An arginine on a loop of the target, U6 snRNA-associated Sm-like protein LSm6, is the most distinctive residue of this site, meeting both chains of an antibody Fv.

Target sequence: MSTNGESPAPEGAGDSRDPSGFLSEIIGAPVTVKLNSGIVYKGDLQSVDGYMNIALERCKEVAEGRVIRNWGDAFVRGNNVTYISADNA

Starting antibody: VH: DVQLQESGPGLVKPSQSLSLTCTVTGYSIASGHWLNWIRQFPGNKLEWMGYIYNERLTNYNPSLKSRISITRDTSKNQFFLQLNSVTTEDTATYYCAIEMGSTDYWGQGTLVTVSA VL: DIVLTQSPTIMSVSPGEKVTLTCSASSSVNSKTFYWYQQKPGSSPKVWIYSTSKLASGVPARFSGSGSGTSYSLTISSMEAEDAASYFCLQDGATQMTFGGGTKLELK

Predicted complex (target, then binder):
């Protein structure tokens, strides 16, 4: 069963999870965040709140295979996020 | 815990290439962390040389960009520095380092001397 | 290319005295990506203060950092013997990181 969405589904074994539960599990991990605007950030996930707002450390903005800006500690509003993924292998 | 160790030849002749290995233990570098090389010259001046995040995302000090390459081998948990066309001014202690959250982890450094 | 200048190169301080180390930049730098490193002889540098004013894990509370734009400082409220070390500032820009030349802090 695919669990990529927030919708509950009558699938087989396994827990349904909302996106905030996933983010809570990866606190401290390197992540990629893509915004609705197309901006890409890479940084270490510091925290997430109940509105899906995200704090990153060592946050760098990446475009065209290059770091184009260093943000350091950065705050990303949840409503601007297209996706977030863990960069852990 | 996370540990880094530099290895490679301590003596390199001018005009040749310097190649160093950083071996990482206690952490998998397959994660997307910033894997850096830094050097410290006689007289203690520090210079950042560059980093690799993964095979498609590297960043080099502009002063070295024509001579430097940083690569990694995740199966060995190692990353590498190559500096081409060295001169005696490249004599320094070379450090590898990983940026991680609010801190970083450094190796103990390896001295490389460039002389005829 | 941003040059970070630290003065003095060597500072001798008695136990218990307040210490202020300074770092000036040739142009404005991002305070969120401004760091101080401590290095003791025979050891590699360690992050001491990050984001201008935040103490790295394990750094004693007698340390503090401040600054913005082109002017930054590291302060020790009361010098202790273990604080004798070299201190380097660093700025992390998009194209390169730049270190200051360092200040060697000695116990008098």
């Amino acid at each position: 069963m695919s669990t990529n969405g927030e919708s509950p589904a009558p699938e087989g074994a396994g827990d349904s999870r909302d996106p905030s539960g996933f983010l809570s599990e990866i606190i401290g991990a390197p992540v990629t965040v893509k915004l609705n605007s197309g901006i890409v950030y890479k940084g270490d996930l510091q925290s997430v709140d109940g509105y899906m707002n995200i704090a990153l450390e060592r946050c760098k903005e990446v475009a065209e295979g290059r770091v184009i800006r260093n943000w350091g500690d950065a705050f990303v509003r949840g409503n601007n996020v297209t996706y977030i993924s863990a960069d852990n292998a | 815990d996370v540990q880094l160790q530099e290895s490679g030849p301590g003596l390199v002749k001018p005009s040749q290439s310097l190649s160093l290995t950083c071996t990482v233990t206690g952490y998998s570098i397959a994660s997307g962390h910033w894997l850096n090389w830094i050097r410290q010259f006689p007289g203690n001046k520090l210079e950042w040389m560059g980093y690799i995040y993964n095979e498609r995302l590297t960043n080099y000090n502009p002063s070295l960009k024509s001579r430097i390459s940083i690569t990694r081998d995740t199966s060995k948990n190692q990353f590498f520095l190559q500096l081409n066309s060295v001169t005696t001014e490249d004599t320094a202690t070379y450090y590898c380092a990983i940026e991680m959250g609010s801190t970083d982890y450094w190796g103990q450094g390896t001295l490389v001397t460039v002389s005829a | 290319d941003i040059v970070l200048t630290q003065s003095p190169t060597i500072m001798s301080v008695s136990p218990g005295e307040k210490v202020t180390l300074t770092c000036s930049a040739s142009s404005s730098v991002n305070s969120k990506t401004f760091y101080w490193y401590q290095q003791k002889p025979g050891s590699s540098p360690k992050v001491w203060i990050y984001s201008t004013s935040k103490l790295a894990s394990g750094v004693p509370a007698r340390f503090s950092g401040s600054g913005s734009g082109t002017s930054y400082s590291l302060t020790i409220s009361s010098m202790e013997a273990e604080d004798a070390a070299s201190y380097f500032c660093l700025q992390d820009g998009a194209t390169q990181m730049t270190f200051g030349g360092g200040t060697k802090l000695e116990l008098k």

Numbering runs sequentially along each chain. All structures and outcomes here come from computation, not from measurements of binding.

That arginine, Arg58, forms a salt bridge with heavy Glu99 and hydrogen bonds with light Tyr35 and the CDR-H3 backbone. Antibody residues are marked heavy or light; the others belong to the target. Each design is compared with the reference, the best so far, which is initially the starting antibody.

Problem: What does the charge reversal heavy R56E do in CDR-H2?

Solution: The modelled interface is essentially unchanged, and the reference stays. Arginine and glutamate both only graze Gly65, so charge probably matters little here.

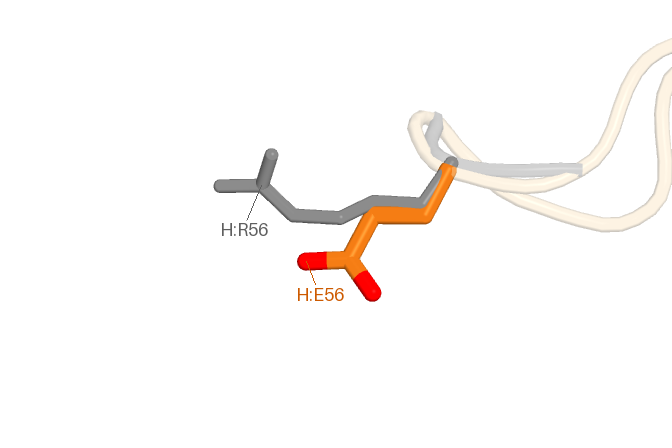
Heavy R56E, with no target residue near enough to draw; close-ups show old side chains in gray, new ones in orange and target residues in blue. Each close-up shows one of several predicted models, with close polar atoms joined by dashes; some don't hold up in repeat predictions, and the text doesn't count them.

Problem: How does light T33Y, in CDR-L1, affect the complex?

Solution: It is predicted to destabilize the complex greatly. Threonine rests against Asn70, whereas the tyrosine design cannot be placed reliably on the target. The ring may be too large for this spot.

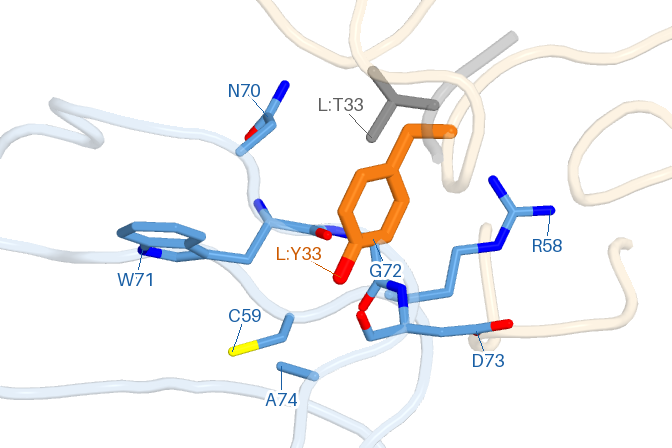
Light T33Y overlaid on the reference pose, with target residues including Arg58, Asn70 and Trp71.

Problem: What follows from light D92W in CDR-L3?

Solution: The modelled interface deteriorates sharply. Aspartate forms a salt bridge with Lys60 and hydrogen bonds to Asn70 through both backbone and side chain. The tryptophan design has no dependable pose, plausibly because a bulky neutral ring cannot replace the carboxylate.

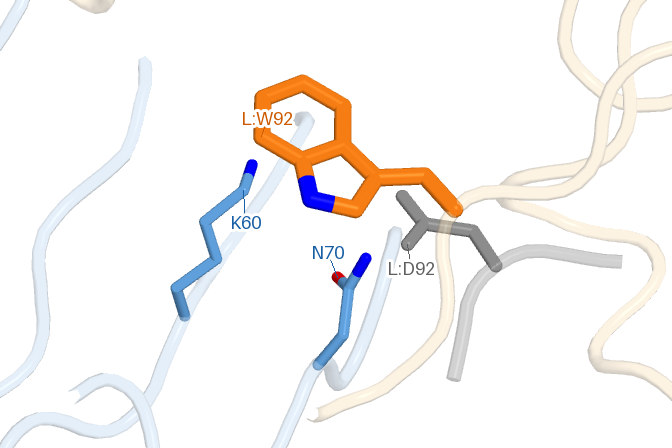
Light D92W with target Lys60 and Asn70.

Problem: How does heavy L57F fare in CDR-H2?

Solution: A large destabilization is predicted. Leucine nestles against Lys42, Val62 and Arg66; with phenylalanine, the binding arrangement becomes uncertain. Both are hydrophobic, which suggests that size and shape matter here.

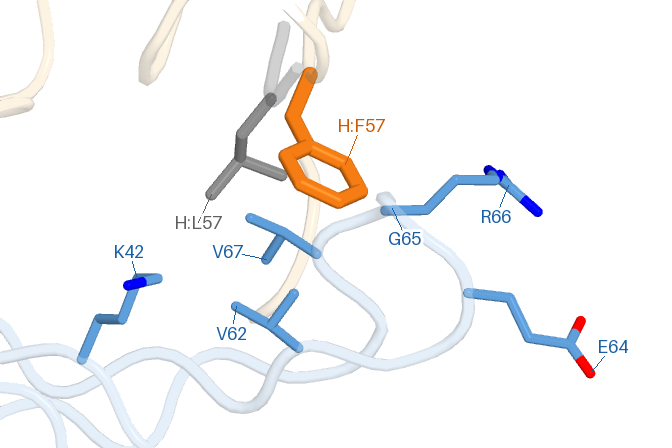
Heavy L57F overlaid on the reference pose, with target residues including Lys42, Val62 and Arg66.

Problem: What happens when heavy W34N, in CDR-H1, accompanies light G93P, in CDR-L3?

Solution: The pair is predicted to destabilize the complex. Heavy Trp34 lies against Lys60 and Val67, while light Gly93 only brushes Asn70. No reliable pose emerges. Lost nonpolar surface or a stiffened loop could each be responsible.

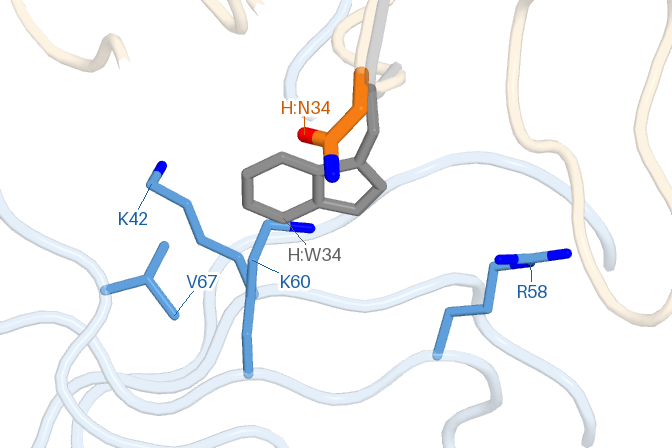
Heavy W34N with target Lys42, Arg58, Lys60 and Val67.

Problem: What is the effect of light Y50W, in the framework?

Solution: The modelled interface deteriorates. Tyrosine skims Asp73, tryptophan skims both Glu57 and Asp73, and heavy Tyr53 gains packing against Asp87. These contacts do not explain the decline.

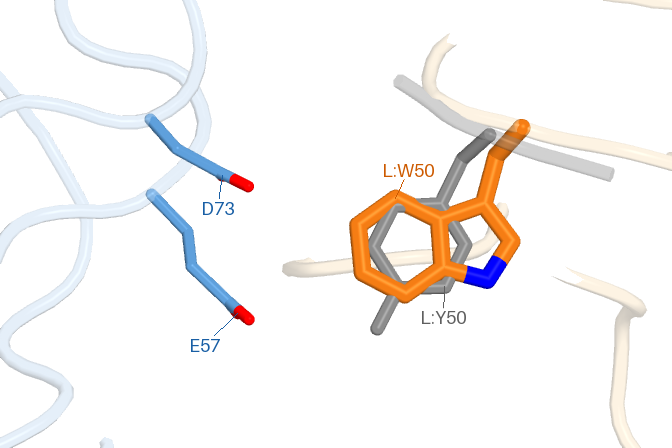
Light Y50W with target Glu57 and Asp73.

Problem: How does heavy T103W, in CDR-H3, fare together with light Y50K?

Solution: Destabilization is predicted. In the reference, the backbone of heavy Thr103 hydrogen bonds to Arg58, and light Tyr50 is marginal to Asp73. The new design's placement is uncertain. Tryptophan might displace the loop, but the lysine could equally be at fault.

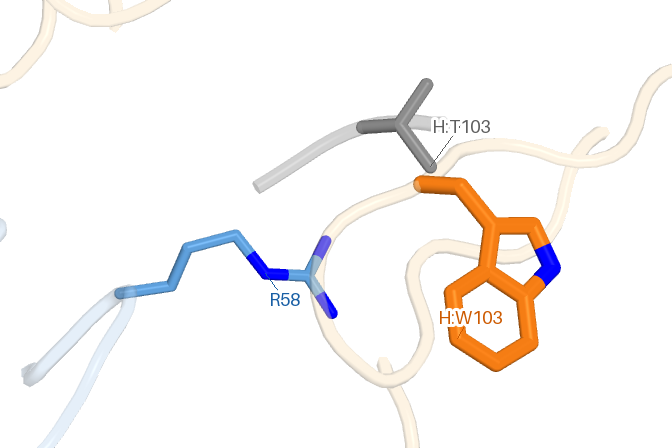
Heavy T103W with target Arg58.

Problem: What comes of combining heavy Y53D, in CDR-H2, with light D92T?

Solution: The modelled interface deteriorates severely, leaving no trustworthy pose. Heavy Tyr53 normally leans on Lys42 and hydrogen bonds to Asp87, which an aspartate might repel. Threonine, meanwhile, cannot form the salt bridge that light Asp92 makes with Lys60. Either change could contribute.

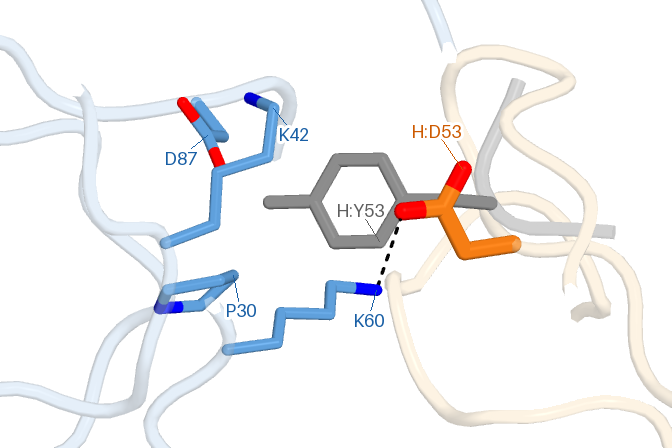
Heavy Y53D with target Pro30, Lys42, Lys60 and Asp87.

Problem: What does light T33L do?

Solution: Leucine is predicted to destabilize the complex, though less than tyrosine. Threonine's contact with Asn70 again gives way to an unresolved pose. Both replacements are larger and more hydrophobic, suggesting that a small polar residue suits this position.

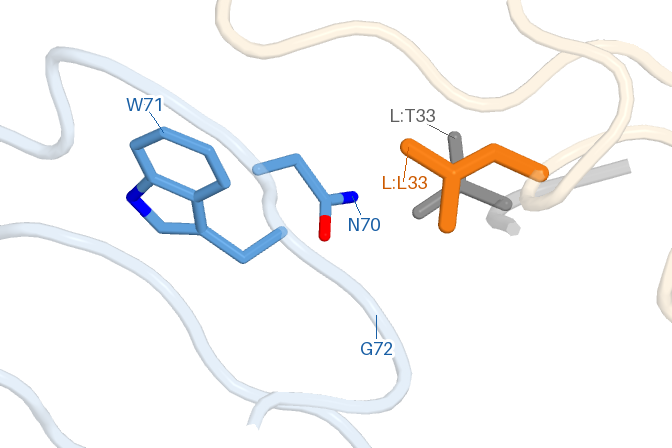
Light T33L with target Asn70, Trp71 and Gly72.

Problem: How does the complex respond to light Y50N/A94L, spanning the framework and CDR-L3?

Solution: The modelled interface deteriorates. Light Ala94 sits against Ile68 and Arg69, and light Tyr50 hardly reaches Asp73; the new design cannot be positioned with confidence. Leucine may crowd the target strand, although its effect cannot be separated from the asparagine's.

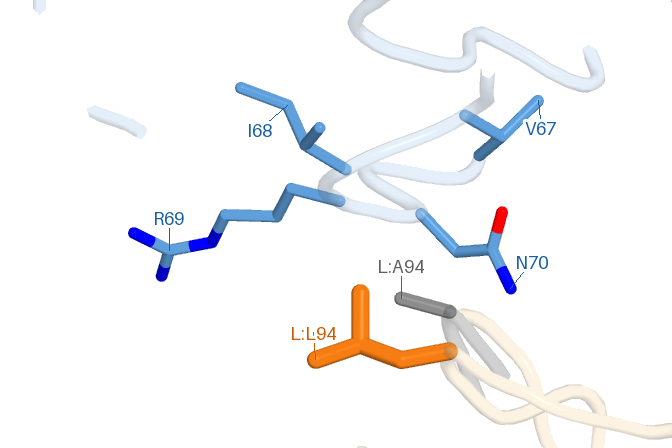
Light A94L with target Val67, Ile68, Arg69 and Asn70.

Problem: What results from heavy Y51M in CDR-H2?

Solution: It is predicted to stabilize the complex, and this design becomes the reference. Tyrosine only grazes Lys60 and Val67, while methionine settles against both. Heavy Leu57 now reaches Gly65, heavy Thr58 forms a backbone-to-backbone hydrogen bond with Gly65, and heavy Asn59 meets Arg66. The flexible side chain probably lets the loop sit closer.

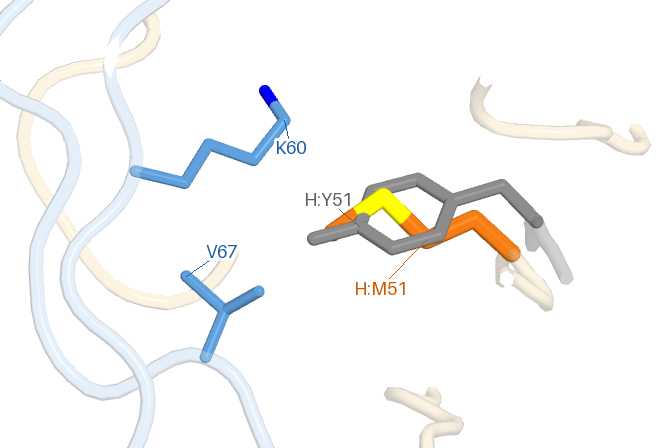
Heavy Y51M with target Lys60 and Val67.

Problem: What does heavy H33R do in CDR-H1?

Solution: The modelled interface improves, and the mutation joins Y51M in the reference. Histidine contacts Pro30 and hydrogen bonds to Asp44. Arginine keeps the Pro30 contact, forms a salt bridge with Asp44 and hydrogen bonds to the Gly28 backbone, so its charge and reach likely help. Heavy Ser31 also gains a hydrogen bond to the Ala89 backbone.

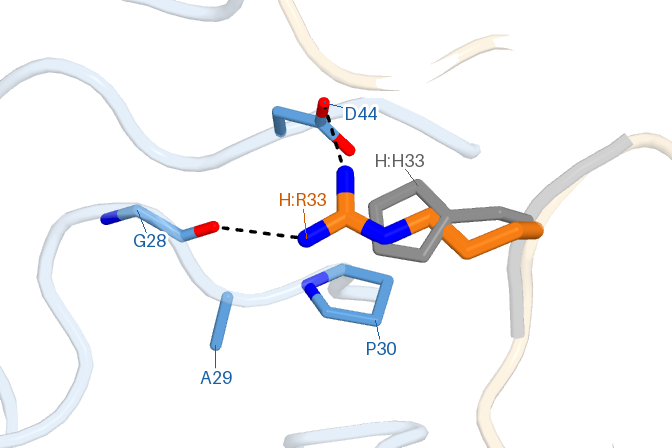
Heavy H33R with target Gly28, Ala29, Pro30 and Asp44.

Problem: How does heavy A30P/Y53R, in CDR-H1 and CDR-H2, compare?

Solution: It is predicted to destabilize the complex greatly. Proline contacts Asn88, where alanine skims Asp87 and Ala89. Arginine turns tyrosine's hydrogen bond with Asp87 into a salt bridge and bonds to the Val31 backbone, but puts positive charge beside Lys42.

Heavy Ser31 trades its Asn88 and Ala89 contacts for the Asp87 backbone, heavy Met51 leaves Val67, and light Lys32 pairs with Asp73. Repulsion or a reshaped loop may outweigh the new salt bridges.

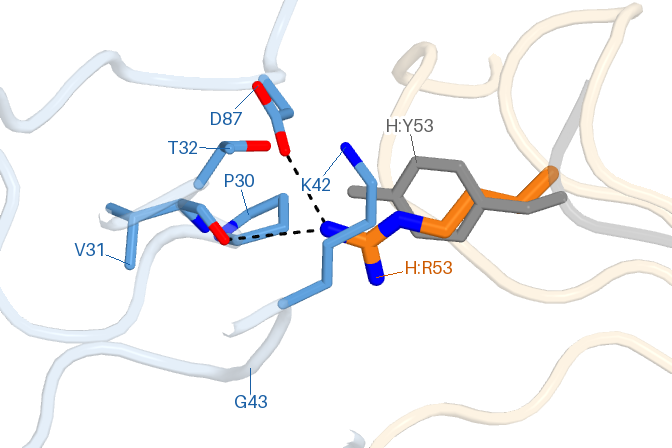
Heavy Y53R with target residues including Val31, Lys42 and Asp87.

Problem: What follows from heavy Y53H/E99D, in CDR-H2 and CDR-H3?

Solution: The modelled interface deteriorates. Histidine stays against Lys42 but lacks tyrosine's bond to Asp87, and aspartate keeps glutamate's salt bridge with Arg58 but not with Lys60. Heavy Arg33 loses Gly28 and approaches the like-charged Arg58, while heavy Ser31 loses Asn88 and Ala89. Both replacements may be too short, though neither is tested alone.

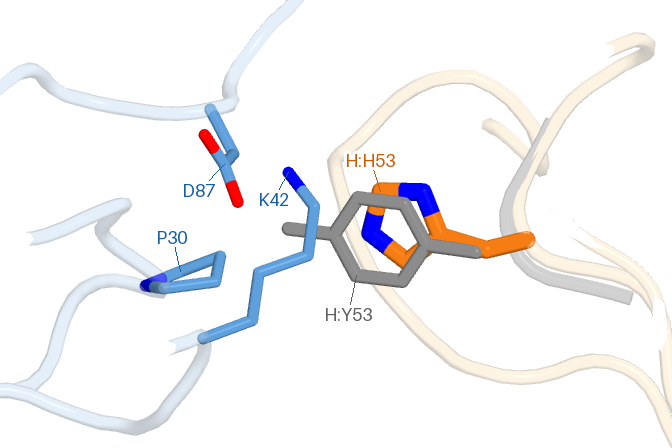
Heavy Y53H with target Pro30, Lys42 and Asp87.

Problem: What is the effect of heavy S31G/W34F in CDR-H1?

Solution: Stabilization is predicted, and both mutations enter the reference. Glycine gives up serine's packing with Asn88 and hydrogen bond to Ala89, while phenylalanine preserves tryptophan's contacts with Lys60 and Val67. Heavy Ser102 gains backbone and side-chain hydrogen bonds to Glu57, and heavy Tyr53 settles against Asp87. Smaller residues may allow a closer fit, but the credit belongs to the pair.

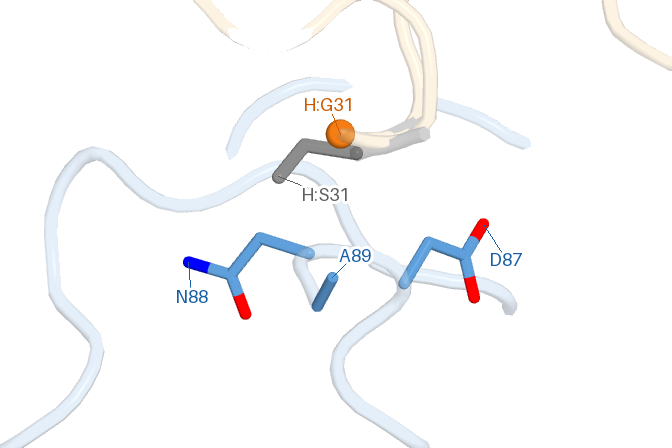
Heavy S31G with target Asp87, Asn88 and Ala89.

Problem: What happens with the reversion heavy M51Y plus light M97K in CDR-L3?

Solution: Together they are predicted to destabilize the complex. Tyrosine touches Lys60 and Val67, where methionine in the current reference touches only Val67. Light Met97 has no persistent contact, but lysine brings positive charge near Arg58. Light Asn30 gains a bond to the Asn70 backbone, while heavy Ser102 loses Glu57 and heavy Tyr53 loses its packing with Asp87. Repulsion and the reversion are both plausible causes.

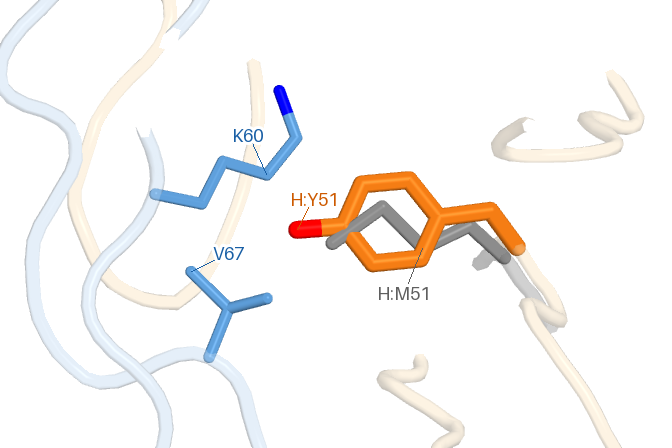
Heavy M51Y with target Lys60 and Val67.

Problem: How does light N30S fare in CDR-L1?

Solution: The modelled interface holds about steady, and the reference is kept. Asparagine now only brushes Asn70 and Trp71, serine makes no lasting contact, and light Lys32 comes to rest against Trp71. The position appears peripheral.

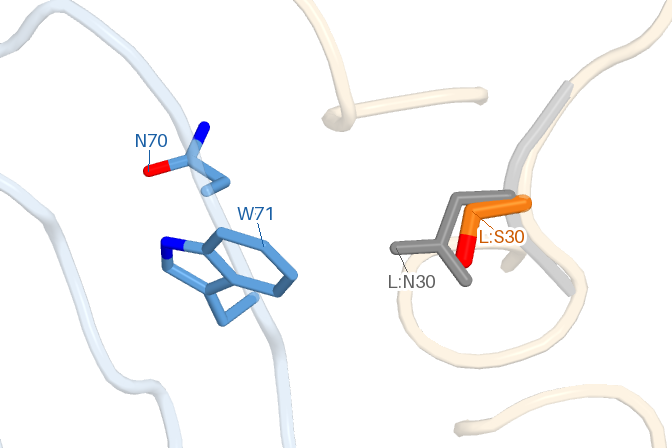
Light N30S with target Asn70 and Trp71.

The best design overall carries heavy S31G/H33R/W34F/Y51M with the original light chain. Its interface is modelled with confidence, and it is predicted to form a far more stable complex than the starting antibody.

Final antibody: VH: DVQLQESGPGLVKPSQSLSLTCTVTGYSIAGGRFLNWIRQFPGNKLEWMGMIYNERLTNYNPSLKSRISITRDTSKNQFFLQLNSVTTEDTATYYCAIEMGSTDYWGQGTLVTVSA VL: DIVLTQSPTIMSVSPGEKVTLTCSASSSVNSKTFYWYQQKPGSSPKVWIYSTSKLASGVPARFSGSGSGTSYSLTISSMEAEDAASYFCLQDGATQMTFGGGTKLELK

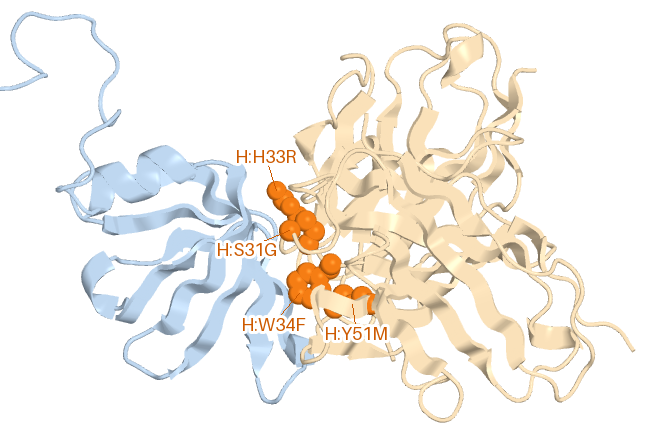
The final complex, with the target in pale blue, the antibody in pale orange and side chains that differ from the start as orange spheres.

The predictions favor a binder that complements this target's charges. Heavy Glu99 reaches both Arg58 and Lys60, light Asp92 links Lys60 and Asn70, heavy Arg33 pairs with Asp44, and light Lys54 pairs with Asp73. The CDR-H3 backbone and heavy Ser102 supply hydrogen bonds around Asp44, Glu57 and Arg58.

Against Val67, the predictions favor flexible heavy Met51 and aromatic heavy Phe34, the latter introduced together with heavy Gly31. They also favor keeping heavy Leu57 against Val62, heavy Tyr53 between Lys42 and Asp87, and small residues at light positions 33 and 94.

They argue against added bulk at light positions 33 and 92 or heavy position 57, and against tryptophan at light position 50. On the weaker evidence of paired mutations, it also seems best to avoid new positive charge beside Lys42 or Arg58, and shorter side chains at heavy positions 53 and 99.